The starting design was a 70-residue helical minibinder, set against an HxlR-family transcriptional regulator from Bacteroidota.

Target sequence: MKKNDEELCRRSACAISMALDAIGDKWSLLILRDLMFTDKRSYGELQSSDEKIATNILAARLQSLEANGLVRKTADPENGRRCLYYLTEKGIDLLPVVIELRQWMEKHSPLAEGCTNALKLNDKNRKEVLAAYKKKLKAAHLIK

Starting design: NDEEYEKLGELLDIALMKPTDEFKIKELEDLIKEAKDLKKKFEDNDDDEDANVLKFIIEAFEEVLEELKQ

Folding the sequences together gives this model.
């Protein structure tokens, strides 16, 4: 992918702002969620999310995620007419962010009471649980 | 050994992702037994880090189970 180093395509040098330029739309984090927490890899599988992402939006977001180095695609060896999508190591590093976002919303949503997950990340378990889950993601997504 | 790591990953997915209101008591009892058996296997192989992750998973499942039985 060609990068125009002579023209910076960003709103500011603030790291939070740059993160939002990469993942701050309605769909990018949901795509990453599905790659992290499901076996979905193909375009059609990713489109089947409960949020019902439109075809043109999914295509544009996958291209953007790939351009930002969060996702990679490869030809499906069993069906050469389609691609499979995987997380990169940079994409996997967003795992804690995705979990923190969910836990933040569960804490503050009026509808979140009674709809929680058994294991909550906290100061006692965060490092070990995240390390184990990242190991699982690396095995599933990274080229050996 | 690879089968044990795959089972750990499956238990992690369930613990982190499955909504607690979707568990049944029998299901949790089976998961706790599976997690305890797996934890012992990691302890027997001196894999204390993975055994500690399973300790957290077991505690989480036991808390949900206790709440469902009330």
């Amino acid at each position: 992918m060609k990068k125009n180093d002579e023209e910076l395509c960003r709103r500011s040098a603030c790291a939070i702002s740059m993160a939002l330029d990469a993942i701050g739309d309605k769909w990018s984090l949901l795509i990453l969620r599905d790659l992290m927490f499901t076996d979905k890899r193909s375009y059609g599988e990713l489109q089947s999310s409960d949020e019902k992402i439109a075809t043109n939006i999914l295509a544009a977001r996958l291209q953007s995620l790939e351009a930002n180095g969060l996702v990679r695609k490869t030809a499906d060896p069993e069906n050469g007419r389609r691609c499979l999508y995987y997380l990169t190591e940079k994409g996997i590093d967003l795992l804690p962010v995705v979990i923190e976002l969910r836990q933040w919303m569960e804490k503050h949503s009026p509808l979140a009471e009674g709809c929680t997950n058994a294991l909550k990340l906290n100061d006692k378990n965060r490092k070990e649980v995240l390390a184990a889950y990242k190991k699982k993601l690396k095995a599933a997504h990274l080229i050996k | 050994n690879d089968e044990e790591y795959e089972k750990l990953g499956e238990l992690l997915d369930i613990a982190l992702m499955k909504p607690t209101d979707e568990f049944k008591i029998k299901e949790l009892e089976d998961l706790i037994k599976e997690a305890k058996d797996l934890k012992k296997k990691f302890e027997d192989n001196d894999d204390d880090e993975d055994a500690n992750v399973l300790k957290f998973i077991i505690e989480a499942f036991e808390e949900v189970l206790e709440e469902l039985k009330q």

All the structures and binding effects here were computed, and confirming them would take experiments.

The binder leaned on the target with its first and third helices and a loop. On helix 1, Leu12 and Leu16 covered a hydrophobic patch formed by target Leu119, Val129, Ala132 and Tyr133, while Asp13 hydrogen-bonded to that tyrosine and formed a salt bridge with target Lys136. Binder Ala15 and Thr20 held the target loop from Thr116 to Leu119, backbone to backbone. On helix 3, Asn52, Val53 and Phe56 met the region around target Asn125 and Glu128, and Ala60, Phe61 and Val64 gathered around target Ala118. This was our first working design.

## Step 1: Lys18Glu + Ile57Phe

Per the model, Lys18Glu + Ile57Phe probably lowered affinity sharply. In the binder's loop, the Lys18 backbone had hydrogen-bonded to target Asn117, while Ile57 on helix 3 had grazed target Leu119. The variant could not be placed reliably, so either the reversed charge or the added bulk may have been responsible.

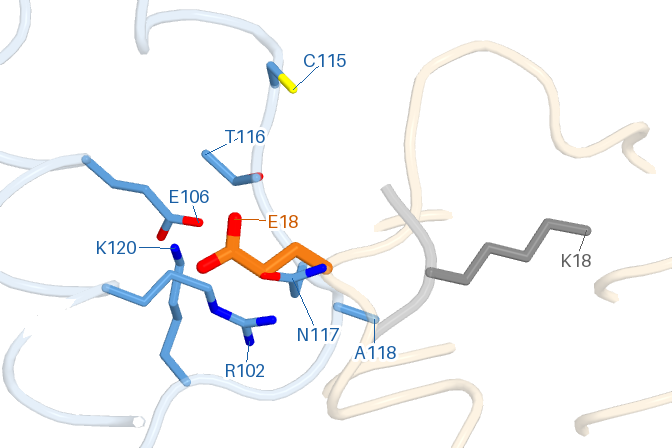
Lys18Glu overlaid on the earlier pose near target Asn117, with the old side chain gray, the new one orange and target residues blue. In every panel, a dashed line is a polar contact in that particular model; the text counts only contacts that most of the models share.

## Step 2: Leu12Phe + Lys18Arg + Asp21Leu

The Leu12Phe + Lys18Arg + Asp21Leu variant was expected to bind far more weakly than the working design. Binder Leu12 had rested against target Ala132 and Tyr133, where a ring may be too bulky. With two loop changes alongside it and no dependable pose, that remained a guess.

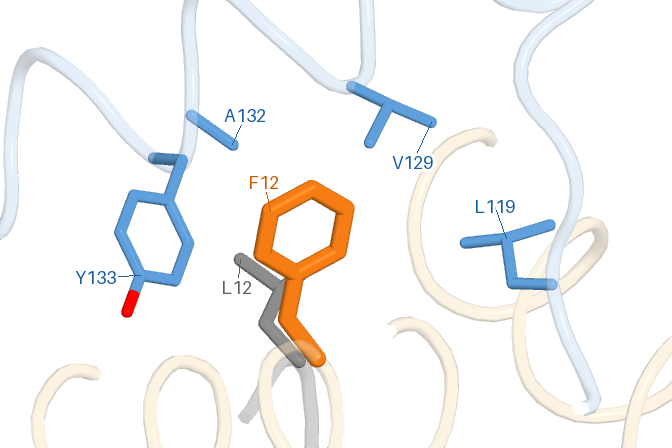
Leu12Phe overlaid on the earlier pose beside target Ala132 and Tyr133.

## Step 3: Tyr5Arg + Leu12Phe + Asp21Glu

The model suggested that Tyr5Arg + Leu12Phe + Asp21Glu left affinity much lower. Binder Tyr5 and Asp21 had only brushed target Lys135 and Gly114, respectively. Again no convincing pose emerged, which cast suspicion on the shared Leu12Phe without isolating it.

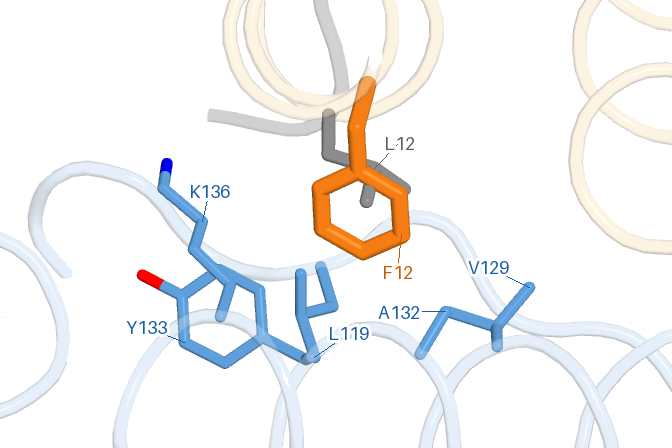
Leu12Phe with target Leu119, Val129, Ala132 and Tyr133.

## Step 4: Lys18Ile + Val53Leu

By the model's estimate, Lys18Ile + Val53Leu cut affinity steeply. Binder Val53 had sat against target Glu128 and Ala132. Leucine might have crowded that spot, or isoleucine might have disturbed the binder's loop, but the placement was too uncertain to tell.

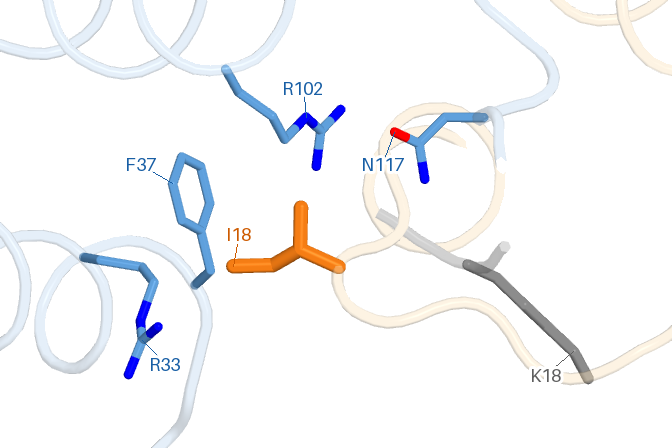
Lys18Ile overlaid on the earlier pose near target Phe37, Arg102 and Asn117.

## Step 5: Leu16Val + Phe61Leu

The Leu16Val + Phe61Leu variant was predicted to bind more weakly than the working design. Binder position 16 lost its contact with target Val129 and its backbone hydrogen bond to Asn117, while Leu61 scarcely reached target Ala118. Binder Asp13 also stopped packing against target Tyr133. The smaller side chains seemed to underfill the interface.

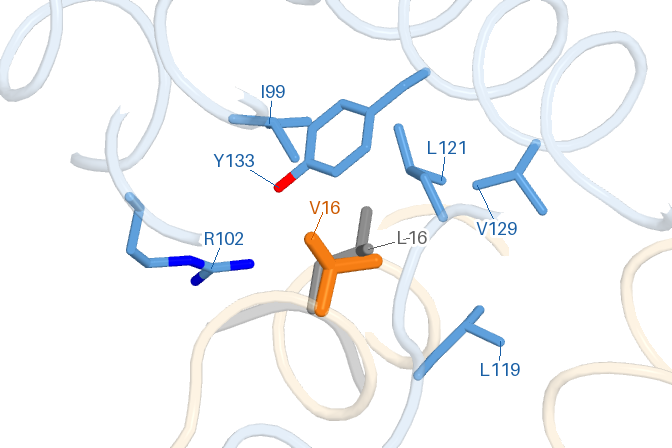
Leu16Val with target Arg102, Leu119, Val129 and Tyr133.

## Step 6: Pro19Ala + Asp21Glu + Phe56Met

The model indicated that Pro19Ala + Asp21Glu + Phe56Met left affinity far lower. Binder Phe56 had lain against target Lys124 and Asn125, and Pro19 had skimmed the target loop. Losing the ring or proline's stiffness could have mattered, though there was no trustworthy pose to inspect.

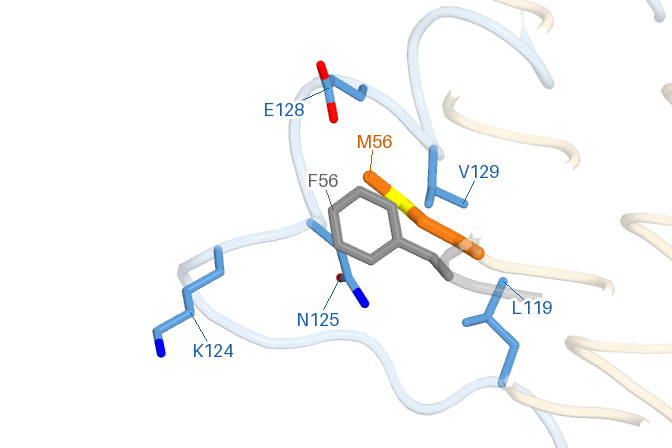
Phe56Met with target Lys124, Asn125 and Glu128.

## Step 7: Gly9Thr + Phe56Met

Per the model, Gly9Thr + Phe56Met probably reduced affinity greatly. On helix 1, Thr9 gained packing against target Lys136. Binder Met56 kept target Asn125 but traded Lys124 for Glu128, against which binder Asn52 no longer packed. A flexible chain may have been a poor substitute for a flat ring.

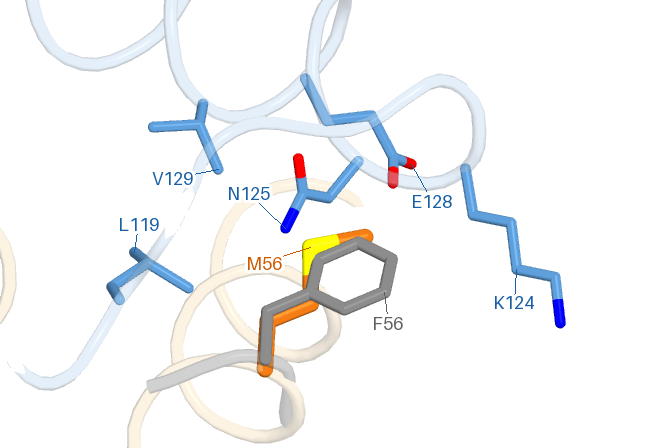
Phe56Met beside target Lys124, Asn125, Glu128 and Val129.

## Step 8: Leu16Ile + Ile57Val

The Leu16Ile + Ile57Val variant was expected to show weaker binding than the working design. Binder Val57 still grazed target Leu119, and Ile16 kept its backbone hydrogen bonds but lost target Val129. Valine had lost that contact too, suggesting that a side chain branching close to the backbone lacked leucine's reach.

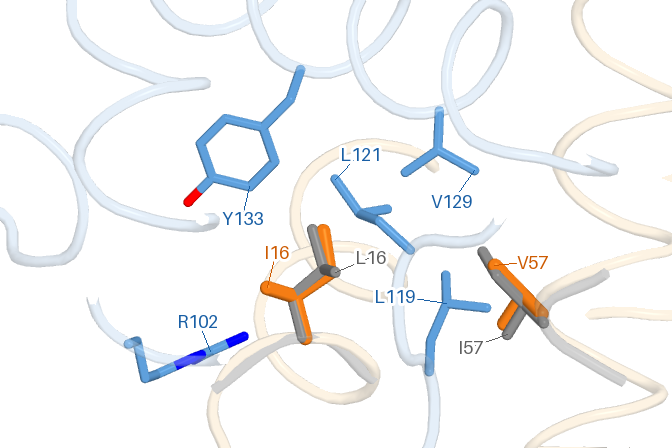
Leu16Ile + Ile57Val with target Leu119, Val129 and Tyr133.

## Step 9: Gly9Glu + Asp21Asn + Asn52Glu

The model suggested that Gly9Glu + Asp21Asn + Asn52Glu left affinity about where it was. Binder Glu9 settled against the oppositely charged target Lys136, and Asn21 still brushed target Gly114. Binder position 52 gave up its hydrogen bond and packing with target Glu128, which binder Phe56 now contacted. Gains and losses may have cancelled, and the starting sequence remained the working design.

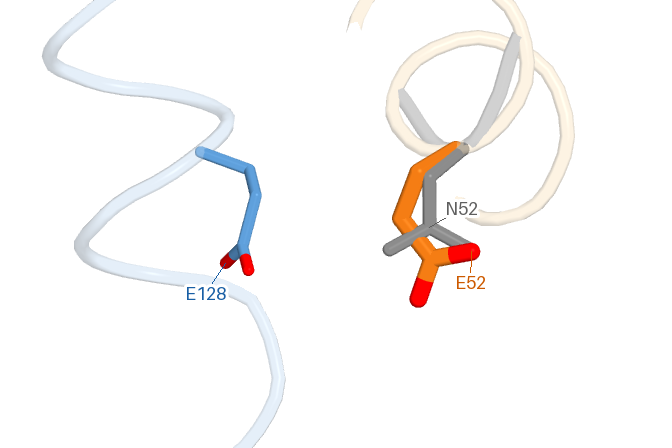
Asn52Glu beside target Glu128.

## Step 10: Asp2Glu + Phe56Tyr

According to the model, Asp2Glu + Phe56Tyr probably boosted affinity. Binder Tyr56 stayed against target Asn125 and added hydrogen bonds to Glu128 and the Lys124 backbone, although binder Met17 and Lys18 lost their backbone bonds to target Asn117. Position 2 made no lasting contact, so a hydroxyl suited to these polar neighbors was the likelier cause. Both changes were carried forward.

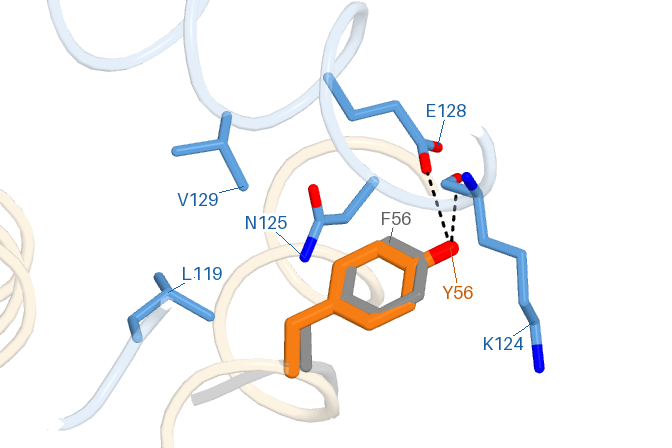
Phe56Tyr with target Lys124, Asn125 and Glu128.

## Step 11: Ala60Ser + Phe61Tyr

The Ala60Ser + Phe61Tyr variant was predicted to bind much more weakly than the new working design. Packing around target Ala118 and Leu119 persisted, and binder Tyr5 even gained target Lys135, so the contacts did not explain the drop. Perhaps hydroxyls were costly to bury against these nonpolar side chains.

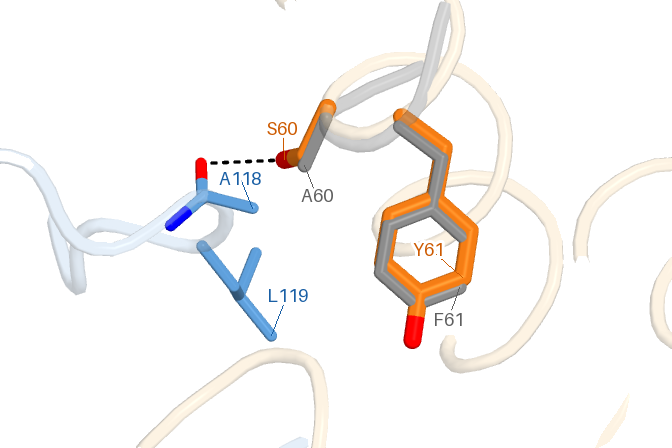
Ala60Ser + Phe61Tyr with target Ala118 and Leu119.

## Step 12: Lys7Thr + Gly9Tyr + Asp21Ser

The model suggested that Lys7Thr + Gly9Tyr + Asp21Ser left affinity higher than before. Binder Tyr9 lay against target Lys136, which glycine had hardly reached, while Thr7 and Ser21 made no persistent contact. An aromatic ring can cover lysine's long hydrocarbon stem, a plausible source of the gain. All three changes joined the working design.

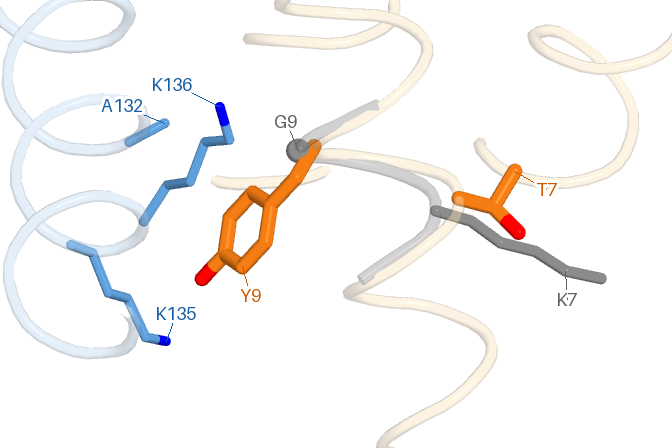
Gly9Tyr + Lys7Thr with target Ala132, Lys135 and Lys136.

## Step 13: Leu12Ile + Ile57Val + Ala60Gln

Per the model, Leu12Ile + Ile57Val + Ala60Gln probably weakened binding severely. Binder Ala60 had nestled against target Ala118 and Leu119, where glutamine may not fit, and isoleucine changed the shape offered to target Ala132 and Tyr133. No reliable pose was available to separate these effects.

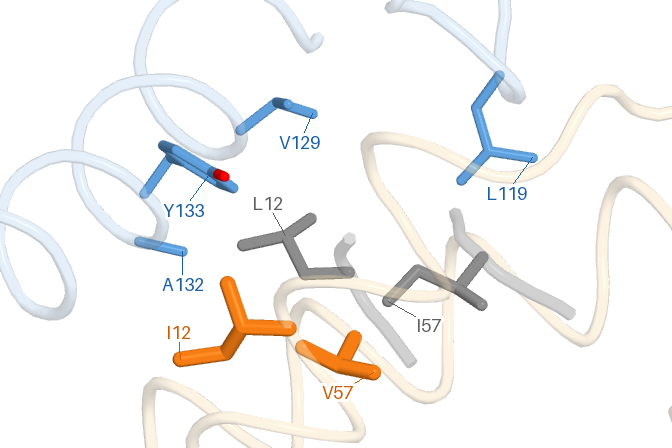
Leu12Ile + Ile57Val with target Leu119, Ala132 and Tyr133.

## Step 14: Leu12Asn + Leu16Val + Ala60Glu

The Leu12Asn + Leu16Val + Ala60Glu variant was expected to bind far less tightly than the working design, and its placement was unresolved. All three original residues had met hydrophobic target surface. Adding polarity and charge there while shortening binder Leu16 presumably spoiled the match.

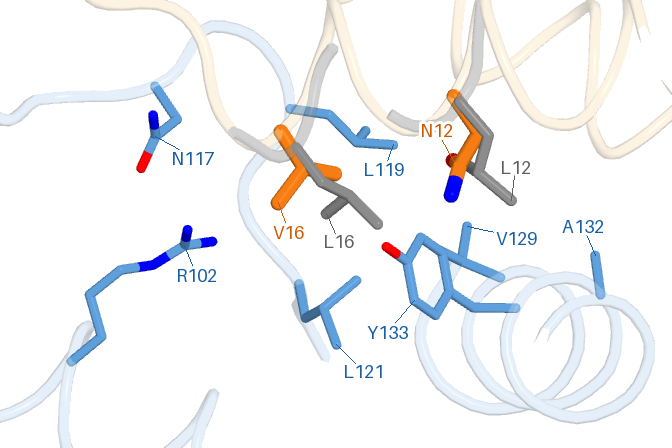
Leu16Val + Leu12Asn overlaid on the earlier pose near target Leu119, Val129 and Tyr133.

## Step 15: Asn45Ala + Asp46Gly + Glu67Lys

The model indicated that Asn45Ala + Asp46Gly + Glu67Lys raised affinity. These positions, in helix 2, the following loop and helix 3, had no sustained target contact before or after. Yet binder Pro19 now pressed against target Cys115, and binder Thr20 gained hydrogen bonds to the target Gly114 backbone while losing its packing on Thr116. The effect was presumably indirect, perhaps through the binder's fold, and all three changes were kept.

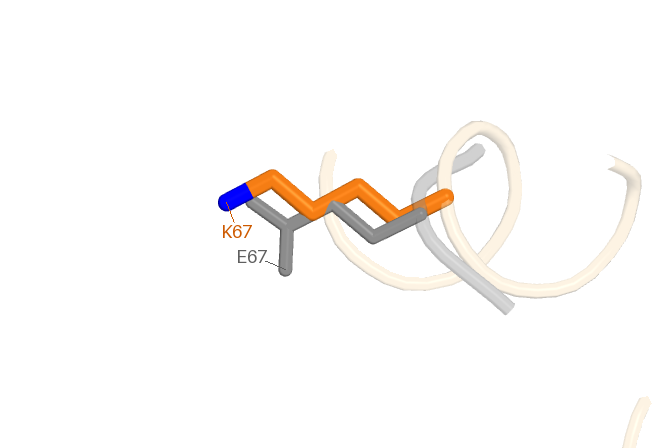
Glu67Lys, with no target residue near enough to draw.

## Step 16: Leu12Glu + Leu16Tyr + Val53Phe

By the model's estimate, Leu12Glu + Leu16Tyr + Val53Phe lowered affinity drastically. The old side chains had fitted along the target helix from Glu128 to Tyr133. A charge and two large rings probably suited that surface poorly, though no credible pose emerged to show how.

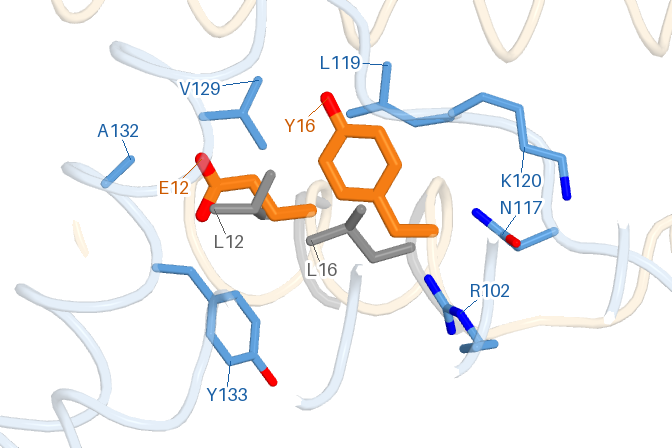
Leu16Tyr + Leu12Glu overlaid on the earlier pose near target Val129, Ala132 and Tyr133.

## Step 17: Met17Phe + Asn52Thr

The Met17Phe + Asn52Thr variant was predicted to bind roughly on par with the working design. On helix 1, Phe17 kept methionine's contact with target Phe37 and added Ile99, Arg102 and Tyr133. However, binder position 52 lost its hydrogen bond to target Glu128, and binder Pro19 and Thr20 surrendered their recent gains. The trade looked even, and neither change was kept.

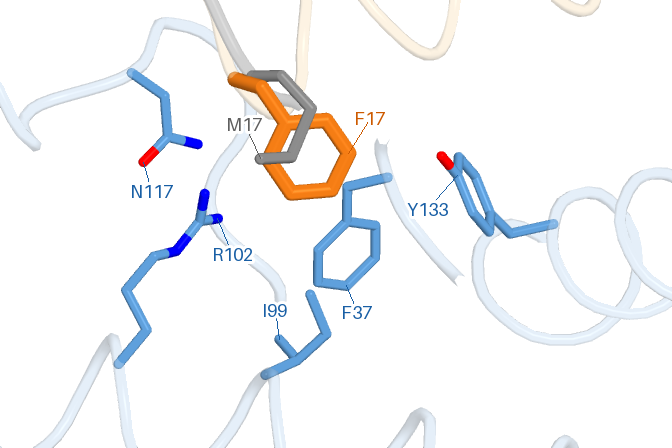
Met17Phe with target Phe37, Ile99, Arg102 and Tyr133.

## Step 18: Ala15Asn + Pro19Gln + Ser21Thr

The model suggested that Ala15Asn + Pro19Gln + Ser21Thr left affinity far lower. Binder Ala15 had hydrogen-bonded to target Ala118 and Leu119, Pro19 had rested on target Cys115, and Ser21 by now bonded to target Gly114. Larger side chains may have disrupted this close backbone pairing, but the variant could not be positioned with confidence.

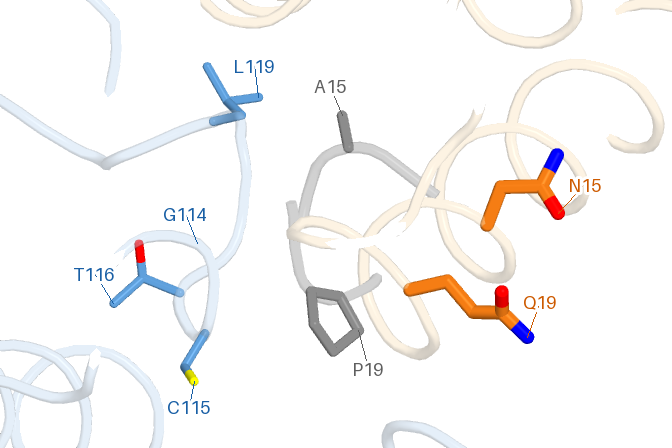
Ala15Asn + Pro19Gln overlaid on the earlier pose near target Gly114, Cys115, Thr116 and Leu119.

## The final design and what the target wanted

The best design overall came from step 15: NEEEYETLYELLDIALMKPTSEFKIKELEDLIKEAKDLKKKFEDAGDDEDANVLKYIIEAFEEVLEKLKQ

It carried Asp2Glu + Lys7Thr + Gly9Tyr + Asp21Ser + Asn45Ala + Asp46Gly + Phe56Tyr + Glu67Lys. Its predicted binding was far better than the starting design's, and its interface was modelled with confidence.

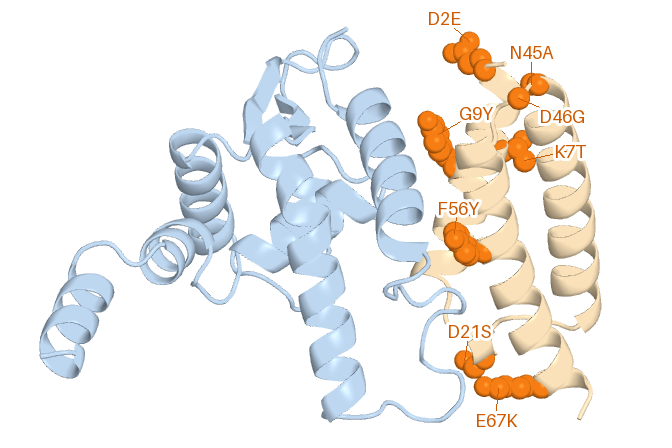
The whole final complex, with the target pale blue, the binder pale orange and side chains that differ from the start as orange spheres.

So what did this target want? At the center, the predictions favored closely fitted nonpolar side chains: binder Leu12, Leu16 and Val53 against the helix bearing target Ala132 and Tyr133, and Ala60, Phe61 and Val64 around target Ala118. They also favored a compact partner for the target loop, with binder Ala15, Thr20 and Ser21 bonding to its backbone and Pro19 resting alongside.

Toward the edges, the favored designs offered Tyr56 to target Lys124 and Glu128 and Tyr9 to target Lys136, while keeping the polar links of binder Asp13 and Asn52. Changes away from the interface also appeared to help. Since changes always came in groups, each individual preference remained an inference.

The predictions argued against combinations that replaced binder Leu12 or Leu16, enlarged Ala15 or Val53, or altered Lys18 or Pro19. They likewise disfavored those that removed the ring at position 56 or brought polar groups against target Ala118 and Leu119.